Biochemist: The target is the 16S rRNA (guanine(966)-N(2))-methyltransferase RsmD: MRLSGGERSGQRLAAPRGSRTRPTPAKVREALFAVLGKRVEGARVLDLFAGSGALGFEAISRGAASVVFVDNDANAVMSIRRNAVRLIPDPERWRILPMTASRALRTLRGTFDVVLVDPPYQRGAAEELTLLMQRGLLAQSGVAVVEHPSSARATLPASLSLLKQTRYGDTALTFAIVRGDGETVPEDRVQTVASRRSSPAKTPGGRRRPGTR

The starting design is a 70-residue minibinder: MAKRKRKLTDEEYEKVERVFRELQRFAYNKNYEELKRKKKKYEEFAERFKGKDEKLYKNLMAQIKIENEE

Structural biologist: All structures and changes in binding here are computed predictions, not laboratory measurements.

Biochemist: The first round swaps Glu17→Arg in the binder's helix 1, where the glutamate forms a salt bridge with target Arg95 and rests on Leu97. Is the variant predicted to lose affinity?

Structural biologist: Yes, predicted affinity drops. The variant cannot be placed reliably, but an arginine facing target Arg95 probably turns attraction into repulsion. The starting design remains the template, the best design so far, on which each round builds.

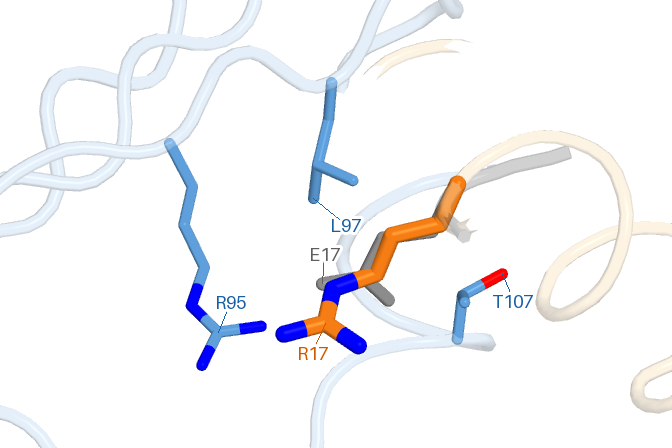
Glu17→Arg overlaid on the template's pose, with the old side chain gray, the new one orange, and target Arg95, Leu97 and Thr107 blue. These views use one predicted model apiece and draw its polar contacts as dashes; only those that persist from model to model count as bonds in the text.

Biochemist: Next come Glu14→Pro, Gln24→Ile, Ala62→Ile and Gln63→Met. In helix 1, Glu14 pairs with target Arg109, and Gln24 touches target Trp94 and Ile96. In helix 3, Ala62 grazes target Met78, and Gln63 hydrogen-bonds to target Arg81. Is this a predicted gain or loss for binding?

Structural biologist: Seemingly a loss, with no dependable pose. Proline removes a charge and may distort the helix, while methionine is a poor hydrogen-bonding substitute for glutamine, but no single swap can be blamed.

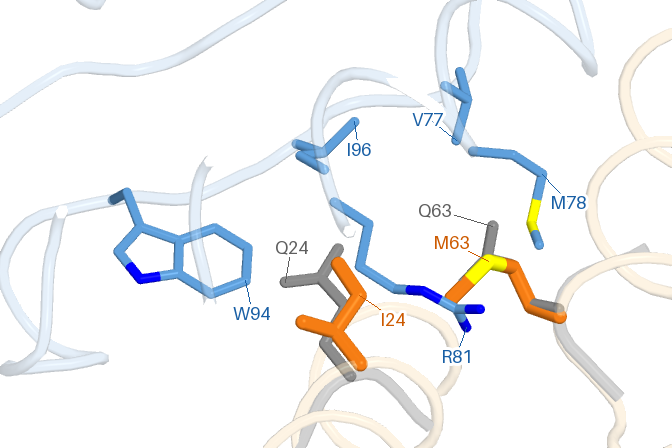
Gln24→Ile and Gln63→Met overlaid on the template's pose, near target Met78, Arg81, Trp94 and Ile96.

Biochemist: The binder's terminal Glu70 only brushes target Arg82. Does Glu70→Asp undermine what the template does well?

Structural biologist: No, it keeps pace in the prediction. The shorter aspartate makes no lasting contact, suggesting that the original touch matters little. The template keeps Glu70.

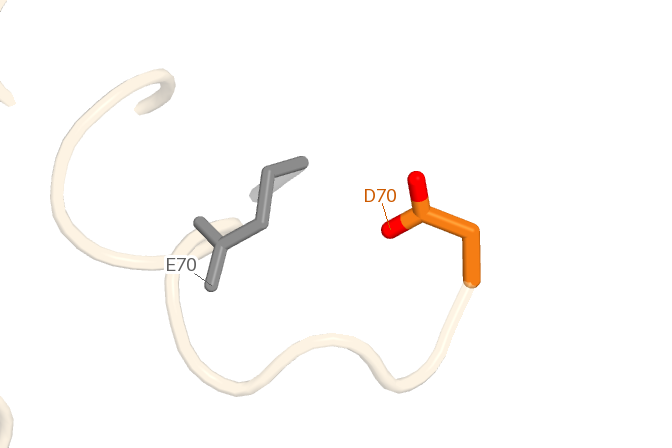
Glu70→Asp, with the old binder overlaid on the new pose and no target residue close enough to draw.

Biochemist: Tyr13, in helix 1, lies against target Met99 and Arg103. Would you expect Tyr13→Trp to loosen the binder's hold?

Structural biologist: No, the modelled hold is about the same. One aromatic ring may stand in for another, though the pose is too uncertain to tell. Tyr13 stays.

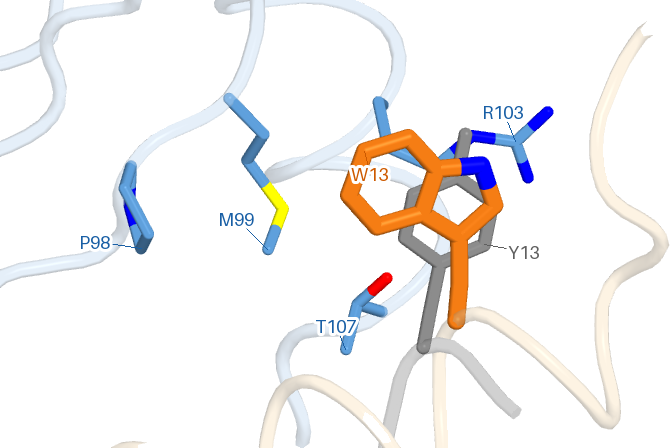
Tyr13→Trp beside target Pro98, Met99, Arg103 and Thr107.

Biochemist: Further along helix 1, Ala27 scarcely reaches target Arg81. Does Ala27→Tyr improve or worsen predicted binding?

Structural biologist: It improves it greatly, and this variant becomes the template. Tyr27 now lies against target Arg81. Its ring probably spans a gap that a methyl group cannot, and aromatic faces suit arginine's flat, positively charged end.

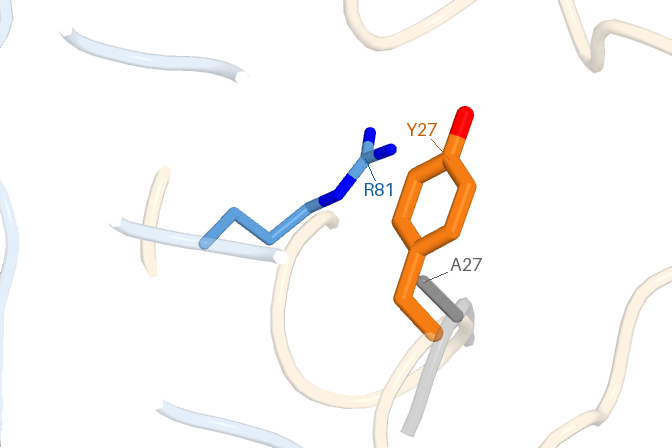
Ala27→Tyr beside target Arg81.

Biochemist: Now take Tyr13→Lys, Gln24→Ala, Tyr28→Met and Asn59→Tyr. Tyr13 touches target Met99 and Arg103, and Gln24 touches target Arg81 and Trp94. Binder Tyr28 and Asn59 hydrogen-bond to the target backbone at Pro89 and Asn72, respectively. Does this variant lose predicted affinity?

Structural biologist: Yes, a great deal, and no clear pose emerges. Both backbone bonds are at risk, alanine offers less packing surface, and lysine brings positive charge near target Arg103. Any of these could contribute.

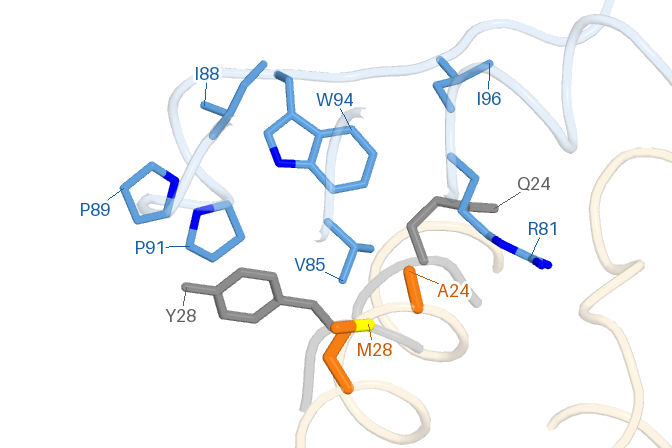
Tyr28→Met and Gln24→Ala overlaid on the template's pose, near target Arg81, Pro89, Pro91 and Trp94.

Biochemist: Tyr27→Ser replaces the ring resting on target Arg81. In your view, is that a gain or a loss for modelled binding?

Structural biologist: Seemingly a large loss, so Tyr27 stays. Serine hardly reaches the arginine, binder Tyr28 loses target Pro89, and binder Ala62 loses target Met78. New contacts, including hydrogen bonds from binder Gln24 to the target backbone, apparently cannot compensate. With alanine and serine both falling short, this position seems to need reach.

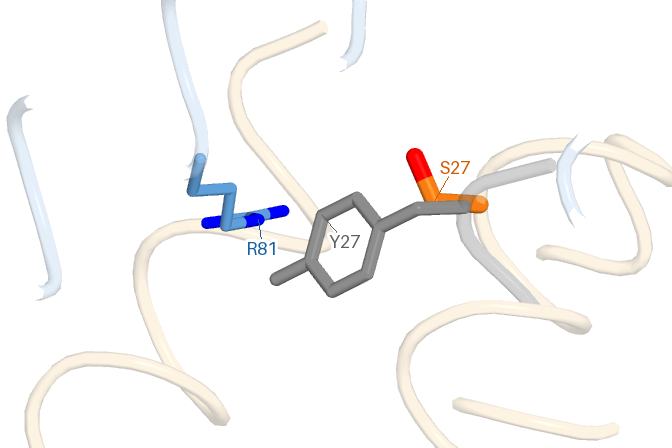
Tyr27→Ser beside target Arg81, with the old binder overlaid on the new pose.

Biochemist: Its neighbour Tyr28 touches target Pro89 and Pro91 and hydrogen-bonds to the Pro89 backbone. Does Tyr28→Val undermine the template?

Structural biologist: No, it is predicted to build on it, and the swap is carried forward. Valine gives up the hydrogen bond and nestles against target Pro91 and Trp94. A compact hydrophobic group may fit those rings well enough to outweigh the lost bond.

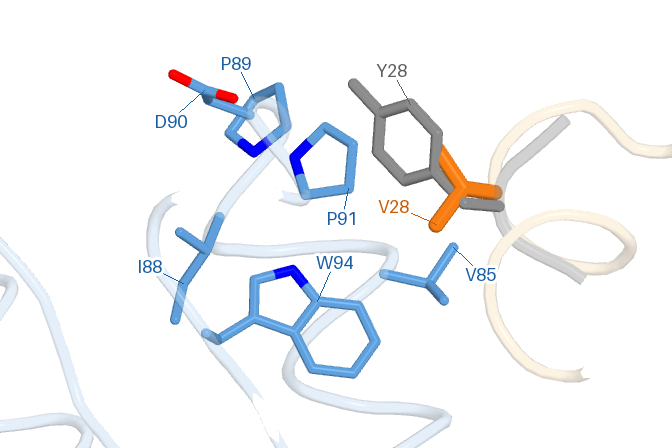
Tyr28→Val among target Val85, Pro89, Pro91 and Trp94.

Biochemist: Phe20, midway along helix 1, sits on target Val77, Ile96 and Pro98. Would you expect Phe20→Tyr to loosen the hold?

Structural biologist: Yes, the predicted hold loosens sharply. Tyrosine touches the same residues, but binder Asp10 loses its salt bridge to target Arg103, and binder Asn59 leaves target Val77. The hydroxyl is probably costly to accommodate on this nonpolar patch and may shift the binder.

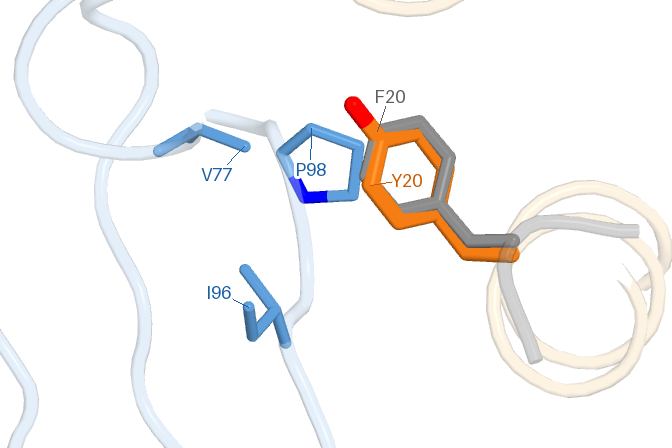
Phe20→Tyr against target Val77, Ile96 and Pro98.

Biochemist: This round combines Phe20→Leu, Arg25→Tyr, Asn59→Tyr and Glu70→Tyr. Phe20 covers that patch, Arg25 pairs with target Glu92, and Glu70 has no steady partner. Asn59, in helix 3, bonds to target Asn72 and touches Ala74, Val77 and Pro98. Does computed binding improve or worsen?

Structural biologist: It worsens greatly, leaving no trustworthy pose. A smaller residue on the patch, a missing salt bridge and crowding at binder position 59 are all plausible causes, but they cannot be separated.

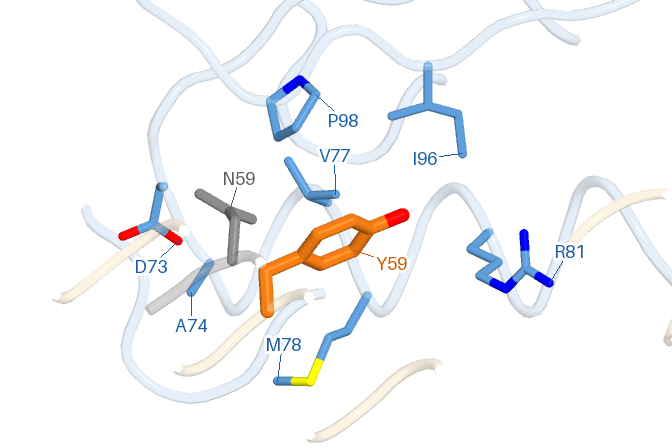
Asn59→Tyr near target Ala74, Val77, Met78 and Pro98.

Biochemist: Leu56, in helix 3, leans on target Pro98. Does the Leu56→Val variant lose affinity in the prediction?

Structural biologist: No, predicted affinity is roughly preserved. The shorter valine only skims that proline, so close packing here seems dispensable. The template keeps leucine.

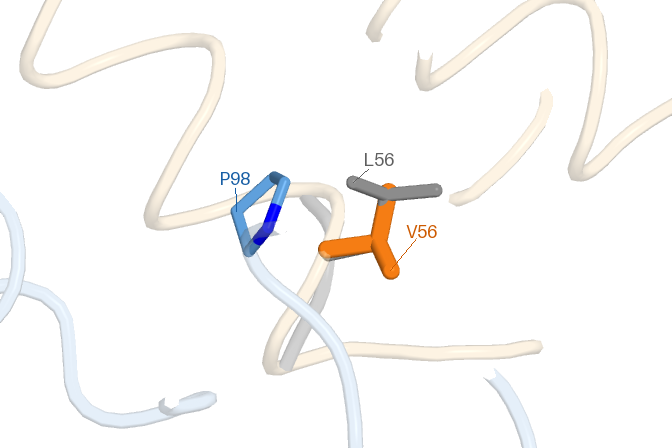
Leu56→Val beside target Pro98.

Biochemist: Glu67, in the binder's tail, has no stable contact with the target. Is Glu67→Met a gain or a loss?

Structural biologist: Seemingly a large loss in predicted binding. Methionine finds no partner either. Elsewhere, binder Tyr13 gains contact with target Thr107, and binder Gln24 gains hydrogen bonds to the target backbone at Pro91 and Trp94. The contacts do not explain this result.

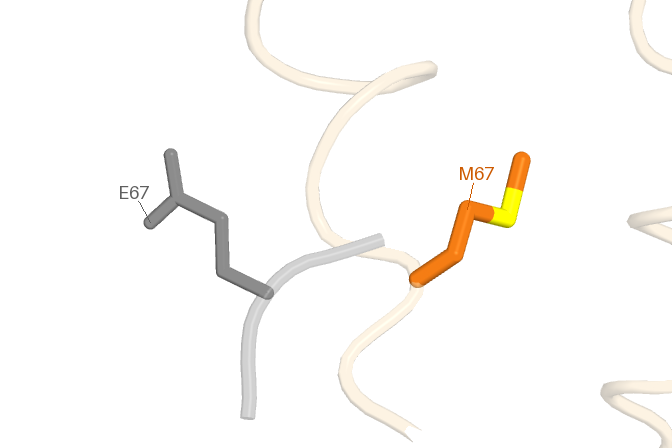
Glu67→Met, with the old binder overlaid on the new pose and no target residue close enough to draw.

Biochemist: Next are Arg6→Lys, Glu12→Asp, Asn29→Phe and Leu56→Val. Of the old residues, only Leu56 steadily touches the target, at Pro98. Does this set undermine the template?

Structural biologist: No, it builds on it in the prediction, and all four swaps enter the template. Phe29, in helix 1, now meets target Pro91. Binder Lys6 and Asp12 have no steady partners, and Val56 just grazes target Pro98 and Met99. Aromatic rings pack well against proline, and Leu56→Val alone is neutral, so Phe29 is a plausible contributor, but its effect is not isolated.

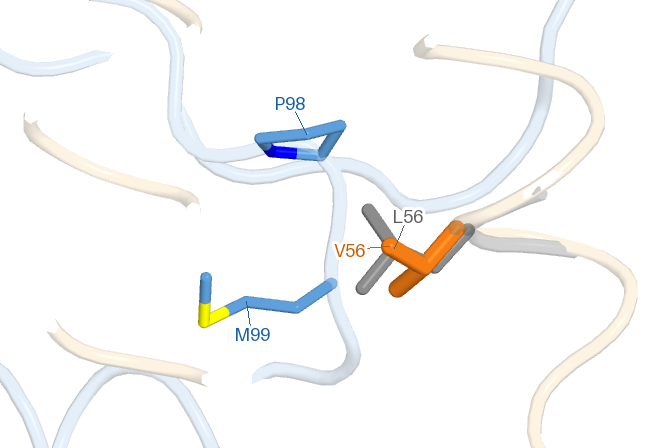
Leu56→Val beside target Pro98 and Met99.

Biochemist: Binder Gln24 rests against target Arg81 and Trp94. Would you expect Gln24→Asp to loosen the hold?

Structural biologist: Yes, the modelled hold loosens. Aspartate keeps target Trp94 but loses Arg81, despite their opposite charges. It is probably too short to touch both.

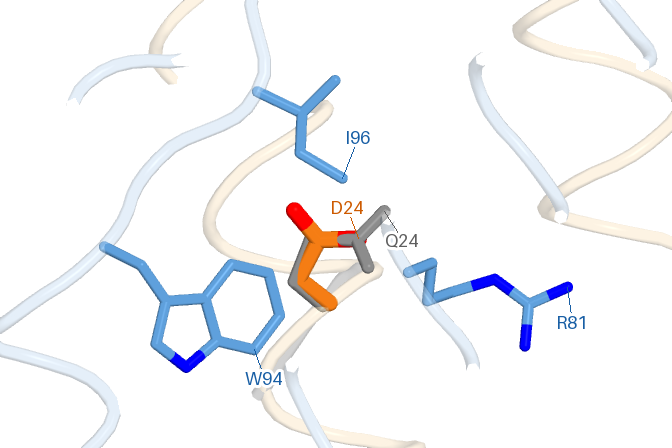
Gln24→Asp near target Arg81, Trp94 and Ile96.

Biochemist: Consider Glu17→Ala, Gln24→Met, Val28→Phe and Asn59→Phe. Glu17 pairs with target Arg95, Gln24 and Val28 share target Trp94, and Asn59 bonds to target Asn72. Does predicted binding improve or worsen?

Structural biologist: It worsens greatly, and the binder's placement is uncertain. The new side chains cannot make that salt bridge or hydrogen bond, and two added rings may crowd the interface. Each swap's share is unknown.

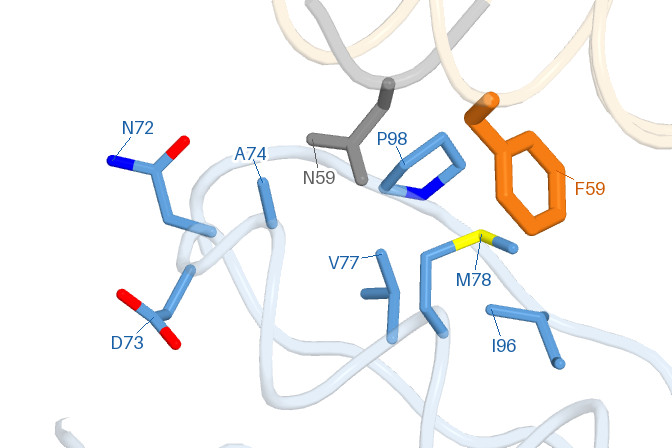
Asn59→Phe near target Asn72, Ala74, Val77 and Pro98.

Biochemist: Another round brings Arg25→Lys, Lys55→Met, Val56→Met and Glu70→Trp. Arg25 pairs with target Glu92, Lys55 touches target Asn72, Val56 skims target Pro98 and Met99, and Glu70 has no regular partner. Is affinity predicted to fall?

Structural biologist: Yes, it falls. Lys25 keeps the salt bridge and adds target Pro91, Met56 settles onto target Pro98 and Met99, and Trp70 remains unengaged. However, Met55 only brushes the target, and binder Gln24 loses target Arg81. Those losses may outweigh the added packing, though no one swap is singled out.

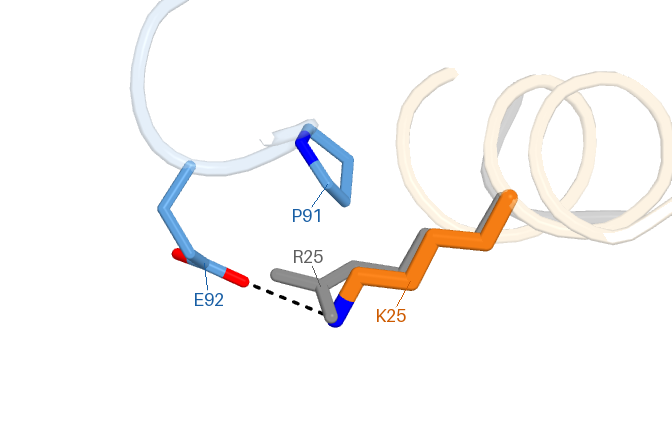
Arg25→Lys beside target Pro91 and Glu92.

Biochemist: Phe20→Ile replaces the ring on target Val77, Ile96 and Pro98. Would you call that a gain or a loss?

Structural biologist: Seemingly a large loss in computed binding. Of those three, isoleucine reaches only Pro98. Binder Glu14 also loses target Arg109, and binder Gln24 loses target Arg81. Taken with the tyrosine result, this suggests that the patch needs a side chain both broad and wholly nonpolar.

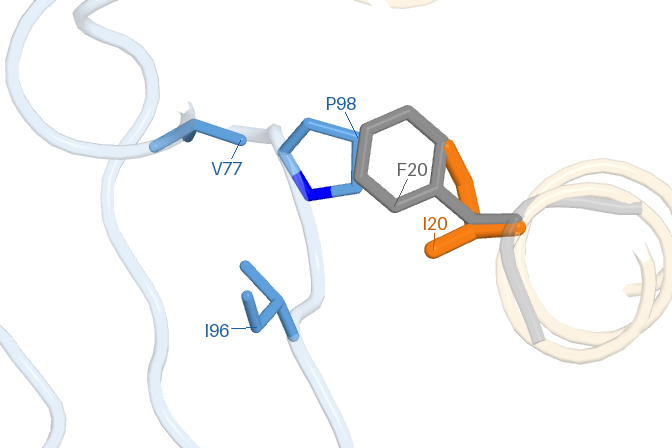
Phe20→Ile near target Val77, Ile96 and Pro98.

Biochemist: Which design comes out best overall?

Structural biologist: The one carrying Arg6→Lys, Glu12→Asp, Ala27→Tyr, Tyr28→Val, Asn29→Phe and Leu56→Val. It is predicted to bind far better than the start, with a confidently modelled interface: MAKRKKKLTDEDYEKVERVFRELQRFYVFKNYEELKRKKKKYEEFAERFKGKDEKVYKNLMAQIKIENEE

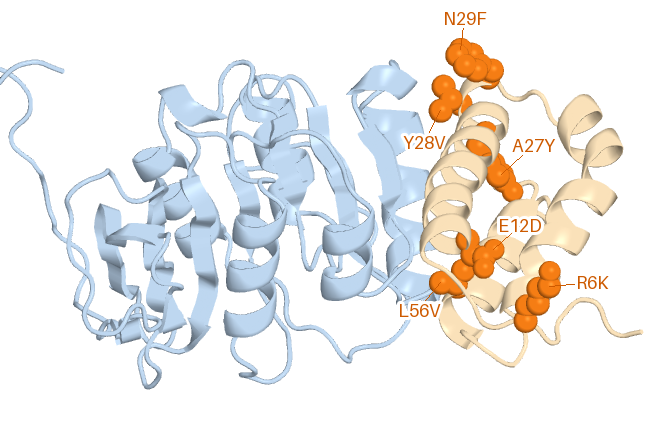
The final complex, with the target pale blue, the binder pale orange, and side chains that differ from the start as orange spheres.

Biochemist: So what does this target want from a binder?

Structural biologist: The predictions favor an interface carried mainly by helix 1, with Phe20 on target Val77, Ile96 and Pro98, and Tyr27 against target Arg81. They favor a compact Val28 on target Pro91 and Trp94, possibly helped by binder Phe29, and Gln24 spanning target Arg81 and Trp94.

Around these, they favor complementary charges. Binder Asp10, Glu14 and Glu17 face target Arg103, Arg109 and Arg95, respectively, while binder Arg21 and Arg25 face target Glu92. In helix 3, the amides of Asn59 and Gln63 hydrogen-bond to the target's Asn72 backbone and Arg81, although neither is varied alone.

The predictions argue against a positive charge at binder position 17, tyrosine or isoleucine at 20, aspartate at 24, small residues at 27 and, less certainly, bulky rings at 59. They tolerate conservative swaps at 13, 56 and 70, but favor keeping Glu67, even though it has no steady partner on the target.